# TauB nanobody: what improves predicted binding at the Trp84 loop

The target is TauB from Shigella flexneri, the ATP-binding protein of a taurine import system; the chain used may be one domain of it. The binder is a nanobody of 118 residues. All structures and binding outcomes on this page were computed by a structure prediction model, and nothing was measured.

Target sequence: MLQISHLYADYGGKPALEDINLTLESGELLVVLGPSGCGKTTLLNLIAGFVPYQHGSIQLAGKRIEGPGAERGVVFQNEGLLPWRNVQDNVAFGLQLAGIEKMQRLEIAHQMLKKVGLEGAEKRYIWQLSDGQRQRVGIARALAANPQLLLLDEPFGALDAFTRDQMQTLLLKLWQETGKQVLLITHDIEEAVFMATELVLLSSGPGRVLERLRLNFARRFVAGESSRSIKSDPQFIAMREYVLSRVFEQREAFS

Starting nanobody: QVQLQESGGGLVQAGGSLRLSCAASGYTYSINFMGWYRQAPGKEREFVAAILWDGSTEYADSVKGRFTISRDNAKNTVYLQMNSLKPEDTAVYYCAAQLRSSSSRLYWGQGTQVTVSS

The two are predicted to dock like this:
């Protein structure tokens, strides 16, 4: 369980987040939606342990987060892959830093690549991959250390619509298969409504929780409904339009 | 629109030293890594060294122990200290950078010539 209590944080000396209170239960997929800006990414970096916060607490499984740790896997928008390393060595990088023996870490890398549908690509280099394949490698790398929480910062934003749909469905299948907690940050409204079991809308500057919605479209997908059928459902369309109107109201209030 | 400006190349005798500099500008996202590649005549461009966003460094096996990469965050500048230079280090050295929120494509400098005479 991820628990955030009365969290305050600055970015560059200006308030970025104000009094954030959030709880994410095991097996839930939380999506944080808000306009492009510092609040969403600041929140992710605080949970990852990359930056300090000013007030409040962040706990995972009852333990306060005090820095980077293997129990949290991070996927950035550009994946952050190392172009001088091949695919398997990228996936195994965190294990290598942790001192895991080569044979063992490469076997783990192989299993993770299989889970993301890249079996056979182990010795290829990053420049030989499509954008979607590179993101699959980034997800495999984040999973390799067997984290409790997967953190994704706009993971599909640079992808074309067809590839984005494939990656969203891959992530949902991995979420069901592994049972991990997931926190995903996006500004894409349809993505947020489709993928969330819990959806949080953040205000712009400073970020505050505007609304929290419980959704089930992701659970319908993993239970067997097609993404096309779900996205054509009047209930989905109505929720997407509701969330759009709430986001648009925020932009007008701050522009 | 990342701009990388290299300096410090030149001619040096074997066993000598050079220090390359690369100043980065024109970006709105954080840098994932900055580093150096080199290309000798008739050969493919090869990795030399990199410094990542968390300050960790990596080196090609051929330069380990002789080359040191460092960064001055105040100047957005990366340095490559090249010691115990060999004729096989002769190449055009290119600065490279990758942004955290851009595509995985590398941004390149214009290159600086390093020539090591025997």
């Amino acid at each position: 369980m991820l628990q955030i209590s009365h969290l305050y944080a600055d970015y560059g000396g200006k308030p970025a987040l104000e009094d954030i209170n959030l709880t994410l239960e095991s097996g839930e997929l939380l999506v944080v939606l808000g306009p492009s800006g510092c609040g969403k990414t600041t929140l992710l970096n605080l949970i990852a342990g990359f930056v300090p916060y000013q007030h409040g607490s962040i706990q995972l499984a009852g333990k306060r987060i005090e820095g980077p740790g293997a129990e949290r896997g991070v996927v950035f928008q550009n994946e952050g892959l190392l172009p001088w390393r091949n695919v398997q060595d990228n996936v195994a990088f965190g294990l290598q830093l942790a001192g895991i023996e080569k044979m063992q870490r490469l076997e783990i890398a192989h299993q993770m690549l299989k889970k993301v549908g890249l079996e056979g690509a182990e010795k290829r280099y990053i420049w030989q991959l499509s954008d979607g394949q590179r993101q699959r490698v980034g997800i495999a790398r984040a999973l390799a250390a067997n984290p409790q929480l997967l953190l994704l910062d706009e993971p599909f934003g640079a992808l074309d619509a067809f590839t984005r749909d494939q990656m969203q469905t891959l992530l949902l299948k991995l979420w069901q298969e592994t049972g991990k907690q997931v926190l995903l940050i996006t500004h894409d409204i349809e993505e947020a409504v489709f993928m969330a079991t819990e959806l949080v809308l953040l205000s712009s500057g400073p970020g505050r929780v505007l609304e929290r919605l419980r959704l089930n479209f992701a659970r319908r997908f993993v239970a067997g409904e097609s993404s096309r059928s779900i996205k054509s459902d009047p209930q989905f369309i109505a929720m997407r339009e509701y969330v759009l109107s709430r986001v648009f109201e925020q932009r007008e209030a701050f522009s | 629109q990342v701009q990388l400006q290299e300096s410090g190349g030149g001619l040096v005798q074997a066993g000598g030293s050079l220090r390359l500099s690369c100043a980065a500008s024109g970006y709105t996202y954080s840098i994932n890594f900055m580093g150096w590649y080199r290309q000798a005549p008739g050969k493919e461009r090869e990795f030399v060294a990199a410094i990542l966003w968390d300050g960790s460094t990596e080196y090609a096996d051929s330069v380990k122990g002789r080359f040191t990469i460092s960064r001055d965050n105040a100047k957005n500048t990366v340095y490559l200290q090249m010691n115990s230079l060999k004729p096989e280090d002769t190449a055009v050295y290119y600065c490279a950078a990758q942004l955290r929120s851009s595509s995985s494509r590398l941004y390149w400098g214009q290159g600086t010539q390093v020539t090591v005479s025997s």

Numbering is sequential along each chain. The site centers on a target loop containing Pro83, Trp84 and Arg85, with Phe93 and Leu97 on a nearby helix. In the starting model, binder Phe33 (CDR1) packed on Pro83 and Trp84, while Phe47 (framework) and Ala50 (CDR2) packed on Trp84. Glu58 (CDR2) packed on Trp84, hydrogen-bonded to it and formed a salt bridge with Arg85. Each mutant below was built on the running best at that point, beginning with this nanobody.

## 1. F33Y in CDR1

This swap gave a mutant far inferior by the score, so the starting design remained the running best. Phe33 had lain against target Pro83 and Trp84. With Tyr33 the model settled on no reliable placement, so no new contacts could be read. Tyrosine keeps the ring but adds a polar hydroxyl, which possibly suited this greasy spot poorly.

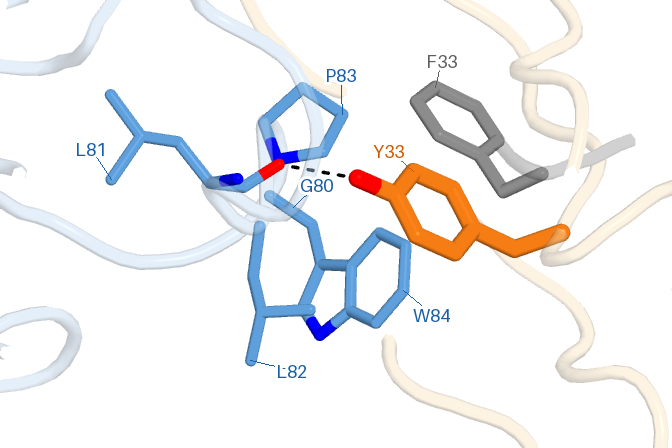
F33Y beside target residues Leu82, Pro83 and Trp84, with the old side chain in gray, the new one in orange and the target in blue. Throughout, dashed lines are the polar contacts of just the one model drawn; a bond that most other predictions lack is treated as absent in the text.

## 2. Y29K in CDR1 with E58D in CDR2

Together these swaps made a mutant far superior by the score, and both were carried forward. Neither Tyr29 nor Lys29 held a steady target contact. Asp58 kept the hydrogen bond to Trp84 and the salt bridge with target Arg85, and added packing on Phe93. The whole pose shifted: binder Asn32 now hydrogen-bonded to the backbone of Gly80, Ser56 packed on Leu97, and the backbone of Ser102 bonded to Asn78. Aspartate has the same charge as glutamate on a shorter side chain, which may have fitted better here, but this pair alone could not divide the credit.

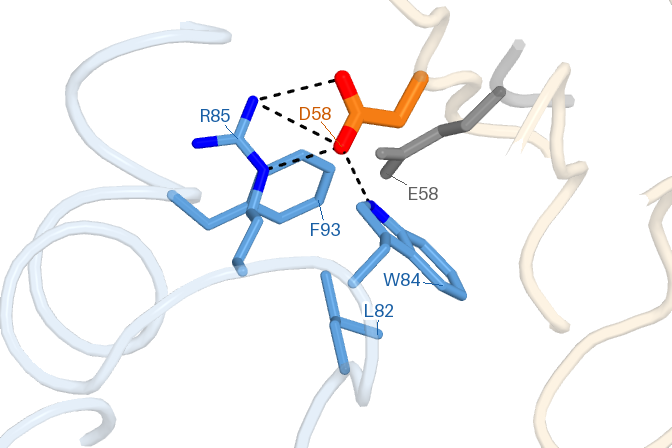
E58D beside target residues Trp84, Arg85 and Phe93.

## 3. S102G, S103N and S104N in CDR3

Predicted binding was essentially unchanged with these three swaps, and the running best stayed in place. Ser102 and Ser103 had each made a backbone hydrogen bond to target Asn78; Gly102 and Asn103 came only marginally close to it. Asn104 kept the bond to Glu79 that Ser104 had made and also packed on Asn78. Elsewhere, Asn32 packed on Gly80 while Ser56 lost Leu97. Gains and losses may have balanced, though the trio hides what each swap did.

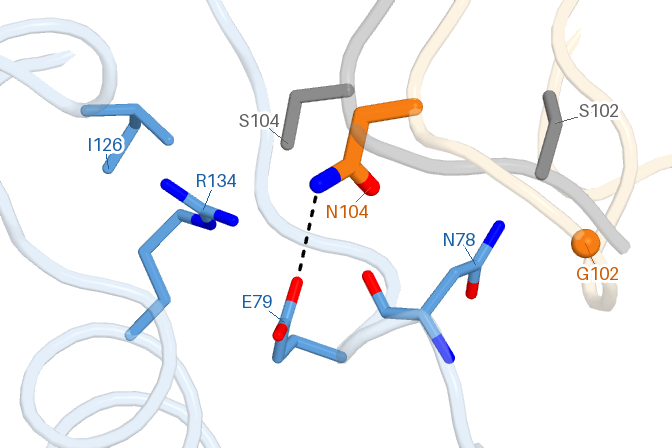
S102G and S104N beside target residues Asn78 and Glu79.

## 4. T57I in CDR2

This mutant scored about level with the running best, which was kept. Both Thr57 and Ile57 sat at the fringe of target Phe93 and Leu97. Neighboring Ser56 moved its packing from Leu97 to Phe93. A greasier side chain probably had little to gain where contact was so slight.

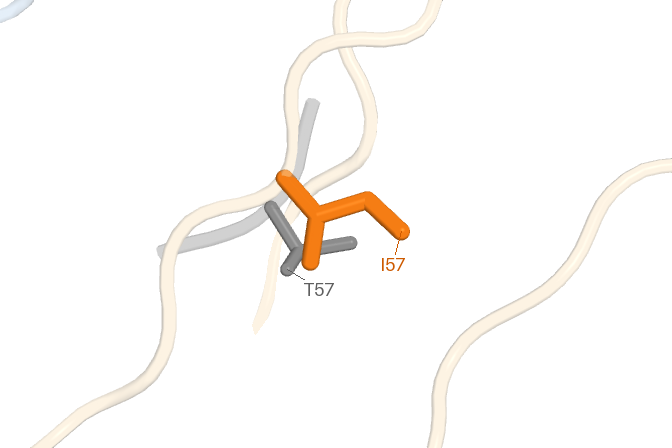
T57I, with no target residue close enough to be drawn.

## 5. D58E in CDR2

Reversing one of the earlier swaps left predicted binding much reduced, and Asp58 was retained. Glu58 showed the same listed contacts as Asp58: the hydrogen bond to Trp84, packing on Trp84 and Phe93, and the salt bridge with target Arg85. The contacts therefore do not explain the drop. Since the charge was unchanged, the extra length of glutamate is the likeliest culprit. This single swap also showed that Asp58 mattered to the earlier gain.

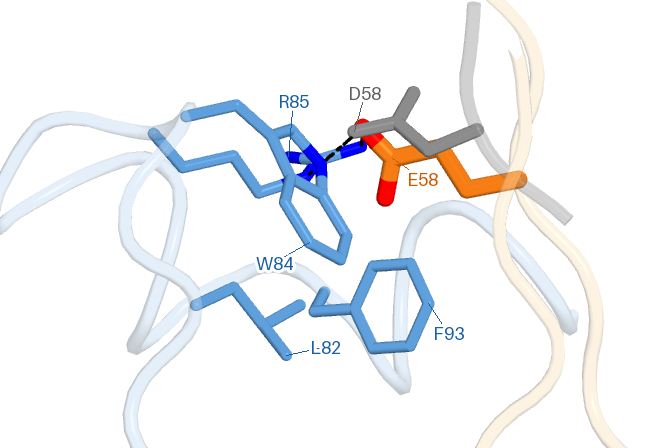
D58E beside target residues Trp84, Arg85 and Phe93.

## 6. S56N and D58E in CDR2 with S102L in CDR3

The triple mutant was far inferior by the score, and none of its swaps was kept. In the running best, Ser56 packed on target Leu97, Asp58 engaged Trp84, Arg85 and Phe93, and the backbone of Ser102 bonded to Asn78. The mutant had no trustworthy pose in which to look for replacements. D58E had already been costly alone and may account for much of the fall; the shares of S56N and S102L are unknown.

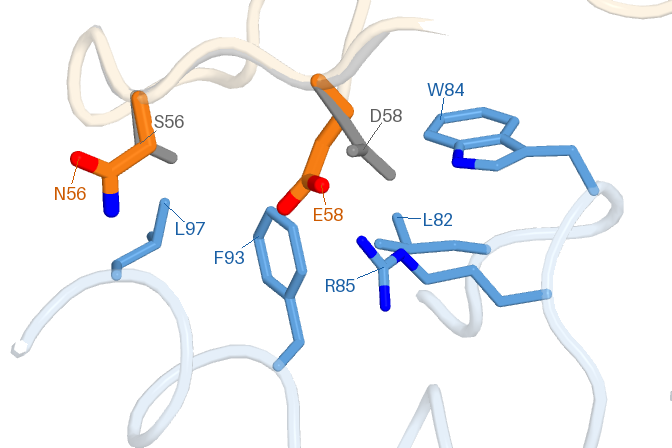
S56N and D58E laid onto the earlier design's pose, beside target residues Trp84, Arg85, Phe93 and Leu97.

## 7. S56N and D58N in CDR2

Predicted binding was again much reduced, and the running best stood. Asn58 is close to aspartate in size but carries no charge, so it could not form the salt bridge that Asp58 made with target Arg85. That loss is a plausible cause, although S56N came with it and the model gave no dependable pose to inspect.

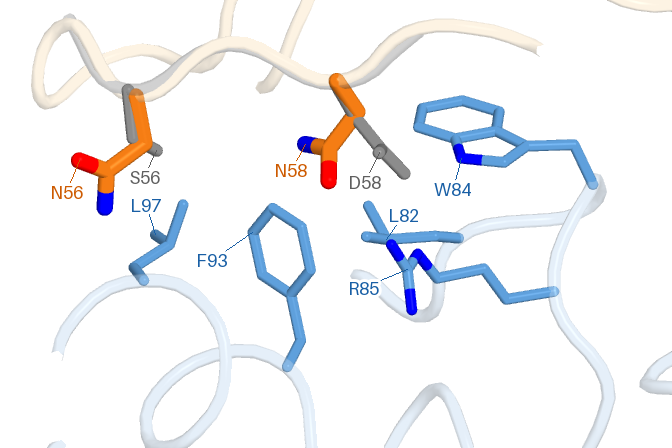
S56N and D58N laid onto the earlier design's pose, beside target residues Trp84, Arg85, Phe93 and Leu97.

## 8. S102G in CDR3

Alone, this swap was superior by the score and became part of the running best. Ser102 gave up its backbone bond to target Asn78, and Gly102 only skirted Gln77 and Asn78. Around it, Arg100 gained a hydrogen bond to Asn45 and Ser104 packed on Asn78, at the cost of the Ser104 bond to Glu79 and the Ser56 packing on Leu97. Glycine, with no side chain, may have let the loop settle differently.

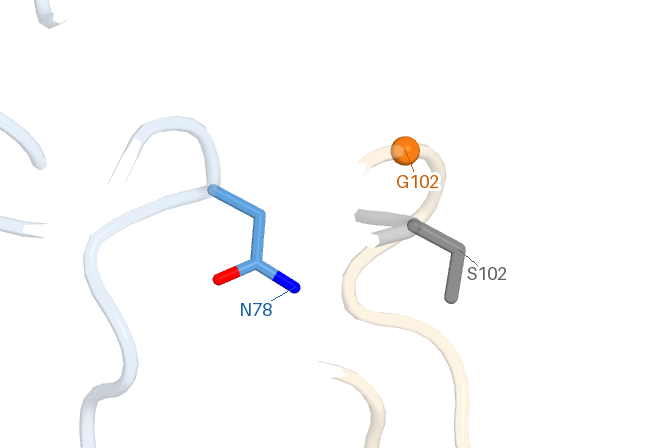
S102G beside target residue Asn78.

## 9. R100Q in CDR3

The swap left predicted binding about the same, so Arg100 stayed. Gln100 lost the hydrogen bond to target Asn45 but kept packing on Phe76 and pairing by backbone with Asn78, adding Gln77. Lys29 lost its packing on Tyr11, and Gln98 its bond to the Leu81 backbone. Asn32 switched its bond from the backbone of Gly80 to that of Asn78, to which the Ser101 backbone also bonded. The retained contacts may have offset the loss of arginine's charge.

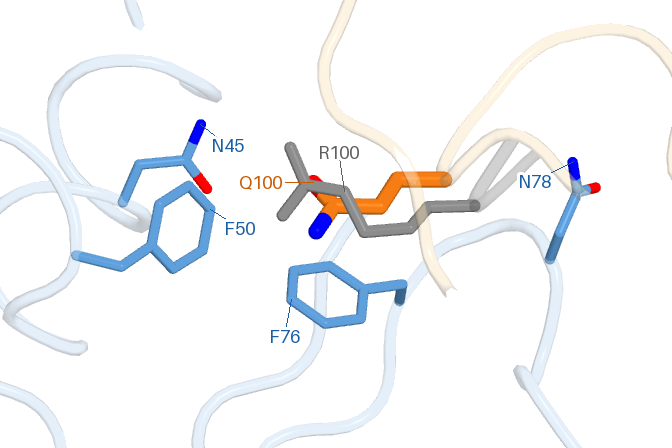
R100Q beside target residues Asn45, Phe76 and Asn78.

## 10. S101T in CDR3

Here too the outcome was unchanged, and Ser101 was kept. Both side chains lay at the edge of target Gln77 and Asn78. Threonine is a small change from serine, keeping the hydroxyl and adding a methyl group, so a flat result was unsurprising.

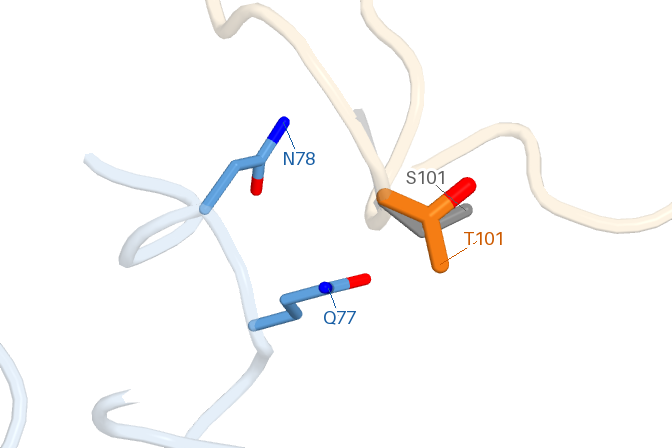
S101T beside target residues Gln77 and Asn78.

## 11. L52W in CDR2 with S103Y in CDR3

This double mutant was far inferior by the score and was set aside. Leu52 had packed on target Leu82 and Phe93, and the backbone of Ser103 had bonded to Asn78. No believable pose emerged with Trp52 and Tyr103. Two bulky aromatic rings may have been too large for their places, but which one did the harm cannot be told.

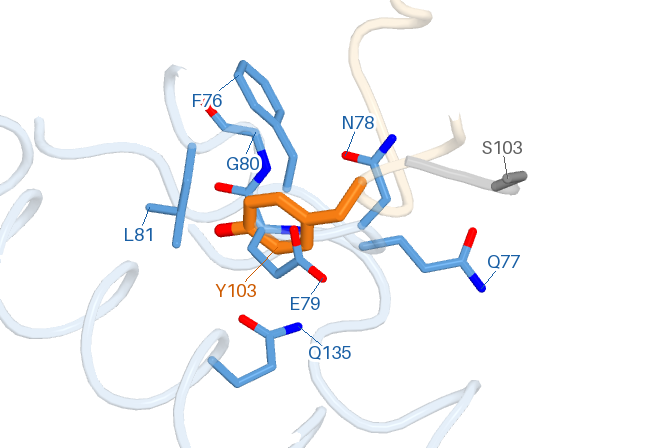
S103Y laid onto the earlier design's pose, beside target residues Gln77, Asn78, Glu79 and Gly80.

## 12. D58E in CDR2 with G102R in CDR3

Predicted binding was much reduced, and both original residues remained. Glu58 kept its bonds to target Trp84 and Arg85 but lost Phe93. Arg102 packed on Ala158, while Asp54 lost Pro68 and Arg100 lost its bonds to Asn45 and Asn78. D58E had been harmful by itself, so it probably contributed; the effect of G102R was not isolated.

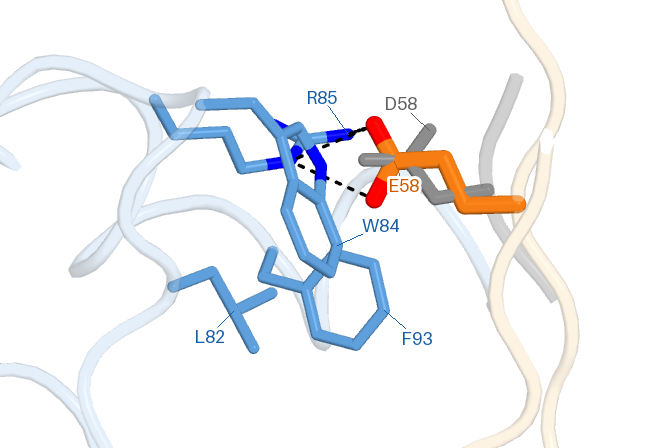
D58E beside target residues Trp84, Arg85 and Phe93.

## 13. S101D and L106P in CDR3

This pair was inferior by the score, and the running best held. Asp101 came no closer to target Asn78 than Ser101 had, while Pro106 lost the packing that Leu106 made on Pro83. Lys29 also lost Tyr11, and Asn32 and Gln98 lost their bonds to the backbones of Gly80 and Leu81. Losing leucine's greasy contact may have hurt, but the swaps were not separated.

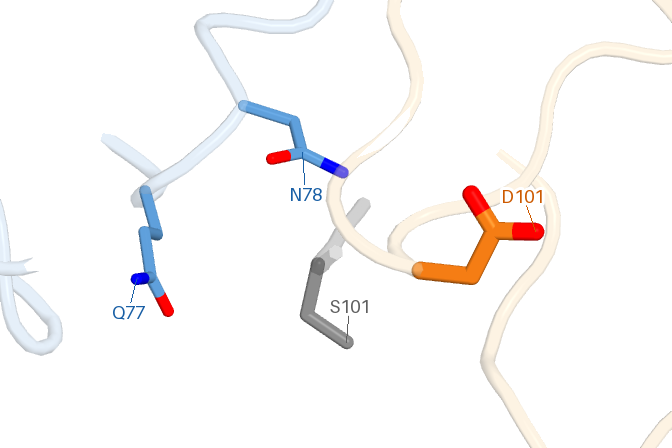
S101D beside target residues Gln77 and Asn78.

## 14. L52I in CDR2 with R100S and S103G in CDR3

The three swaps together reduced predicted binding, and none was adopted. Ile52 still packed on target Leu82 and Phe93, and Gly103 kept the backbone bond to Asn78. Ser100, however, lost Asn45, Phe76 and the backbone pairing with Asn78. Gln100 had kept the last two without a penalty, so serine's shortness is a reasonable suspect. The contacts of Lys29, Asn32 and Gln98 with Tyr11, Gly80 and Leu81 also went.

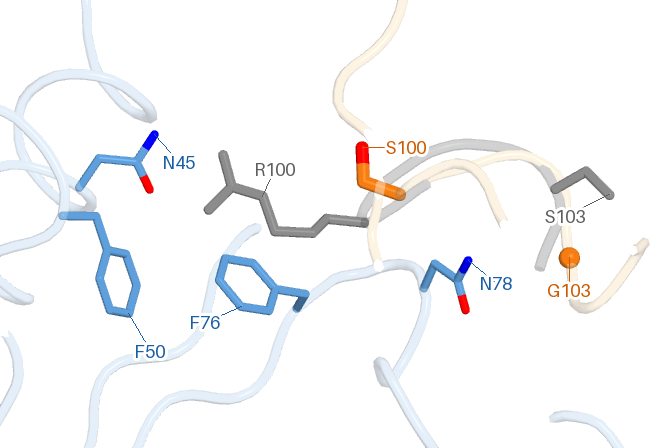
R100S and S103G beside target residues Asn45, Phe76 and Asn78.

## 15. N32M in CDR1 with Q98K and S104K in CDR3

This triple mutant was superior by the score, and all three swaps joined the running best. Met32 replaced the Asn32 bond to the Gly80 backbone with packing on target Asn78 and Gly80. Lys98 lost the Gln98 bond to the Leu81 backbone. Lys104 kept packing on Asn78 and gained a salt bridge with Asp131, while the backbones of Ser101 and Gly102 bonded to Asn78. The new pairing of opposite charges is an attractive explanation, but credit cannot be assigned to one swap.

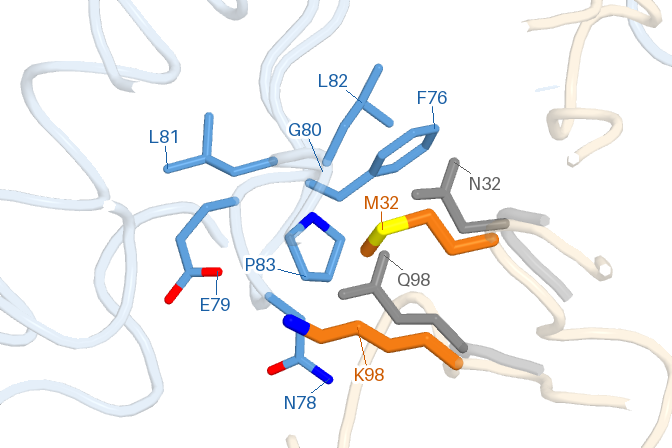
N32M and Q98K beside target residues Asn78, Glu79, Gly80 and Leu81.

## 16. F33V in CDR1 with L52I and D58E in CDR2

The last mutant was inferior by the score, leaving the running best intact. Val33 only skimmed target Leu82 and Trp84, where Phe33 had packed on Pro83 and Trp84. Ile52 kept Phe93 but lost Leu82. Glu58 preserved its bonds to Trp84 and Arg85, Trp53 packed on Gly80, and Lys98 bonded to the Leu81 backbone. Losing the aromatic ring at 33 and lengthening the acid at 58 probably both counted, though their shares are unresolved.

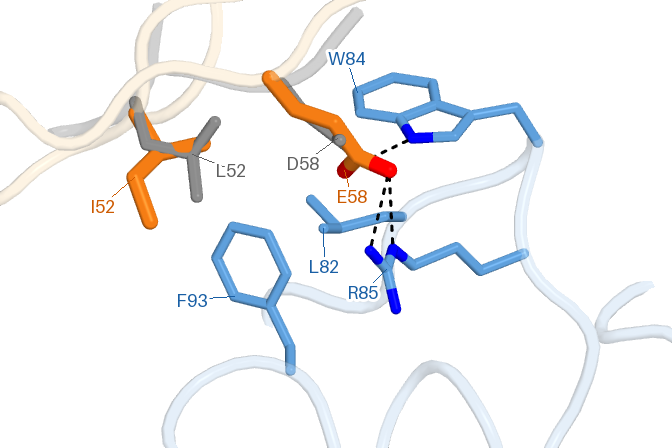
L52I and D58E beside target residues Leu82, Trp84, Arg85 and Phe93.

## The overall best

The mutant carrying N32M, Q98K and S104K finished as the overall best, and its predicted binding was far superior to the start. It also carried Y29K, E58D and S102G.

Final nanobody: QVQLQESGGGLVQAGGSLRLSCAASGYTKSIMFMGWYRQAPGKEREFVAAILWDGSTDYADSVKGRFTISRDNAKNTVYLQMNSLKPEDTAVYYCAAKLRSGSKRLYWGQGTQVTVSS

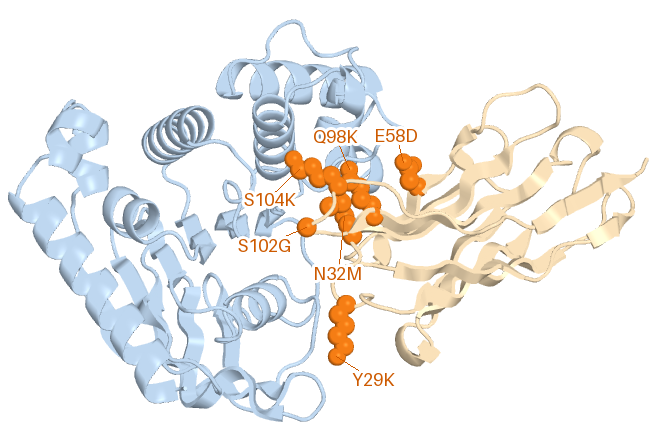
The whole final complex, with the target in pale blue, the nanobody in pale orange and the side chains that differ from the start as orange spheres.

## What this target wants from a binder

The predictions favor a greasy, aromatic patch facing target Pro83 and Trp84. Phe33 was the best residue tried there: tyrosine failed alone, and valine appeared in an inferior trio. Phe47 and Ala50 also packed on Trp84 but were never varied.

Position 58 gave the clearest lesson. It wants a short, negatively charged side chain facing Arg85 and Trp84. Glutamate was much worse when swapped in alone, even with its contacts intact, and uncharged asparagine failed alongside S56N.

Leu52 suited the greasy surface of Leu82 and Phe93; isoleucine and tryptophan appeared only in losing combinations. Along CDR3, glycine was favored over serine at 102, and the loop's backbone bonds to Asn78 are worth preserving. Position 100 tolerated glutamine, but serine came with a loss. A lysine at 104, within reach of Asp131, looks promising, though it was tested only alongside two other swaps.

The predictions advise against lengthening the acid at 58 or adding polarity at 33. They also give reason for caution, without proof, about bulky aromatics at 52 and 103 and proline at 106. Positions 57 and 101 accepted small changes with little effect, so they offer less to gain.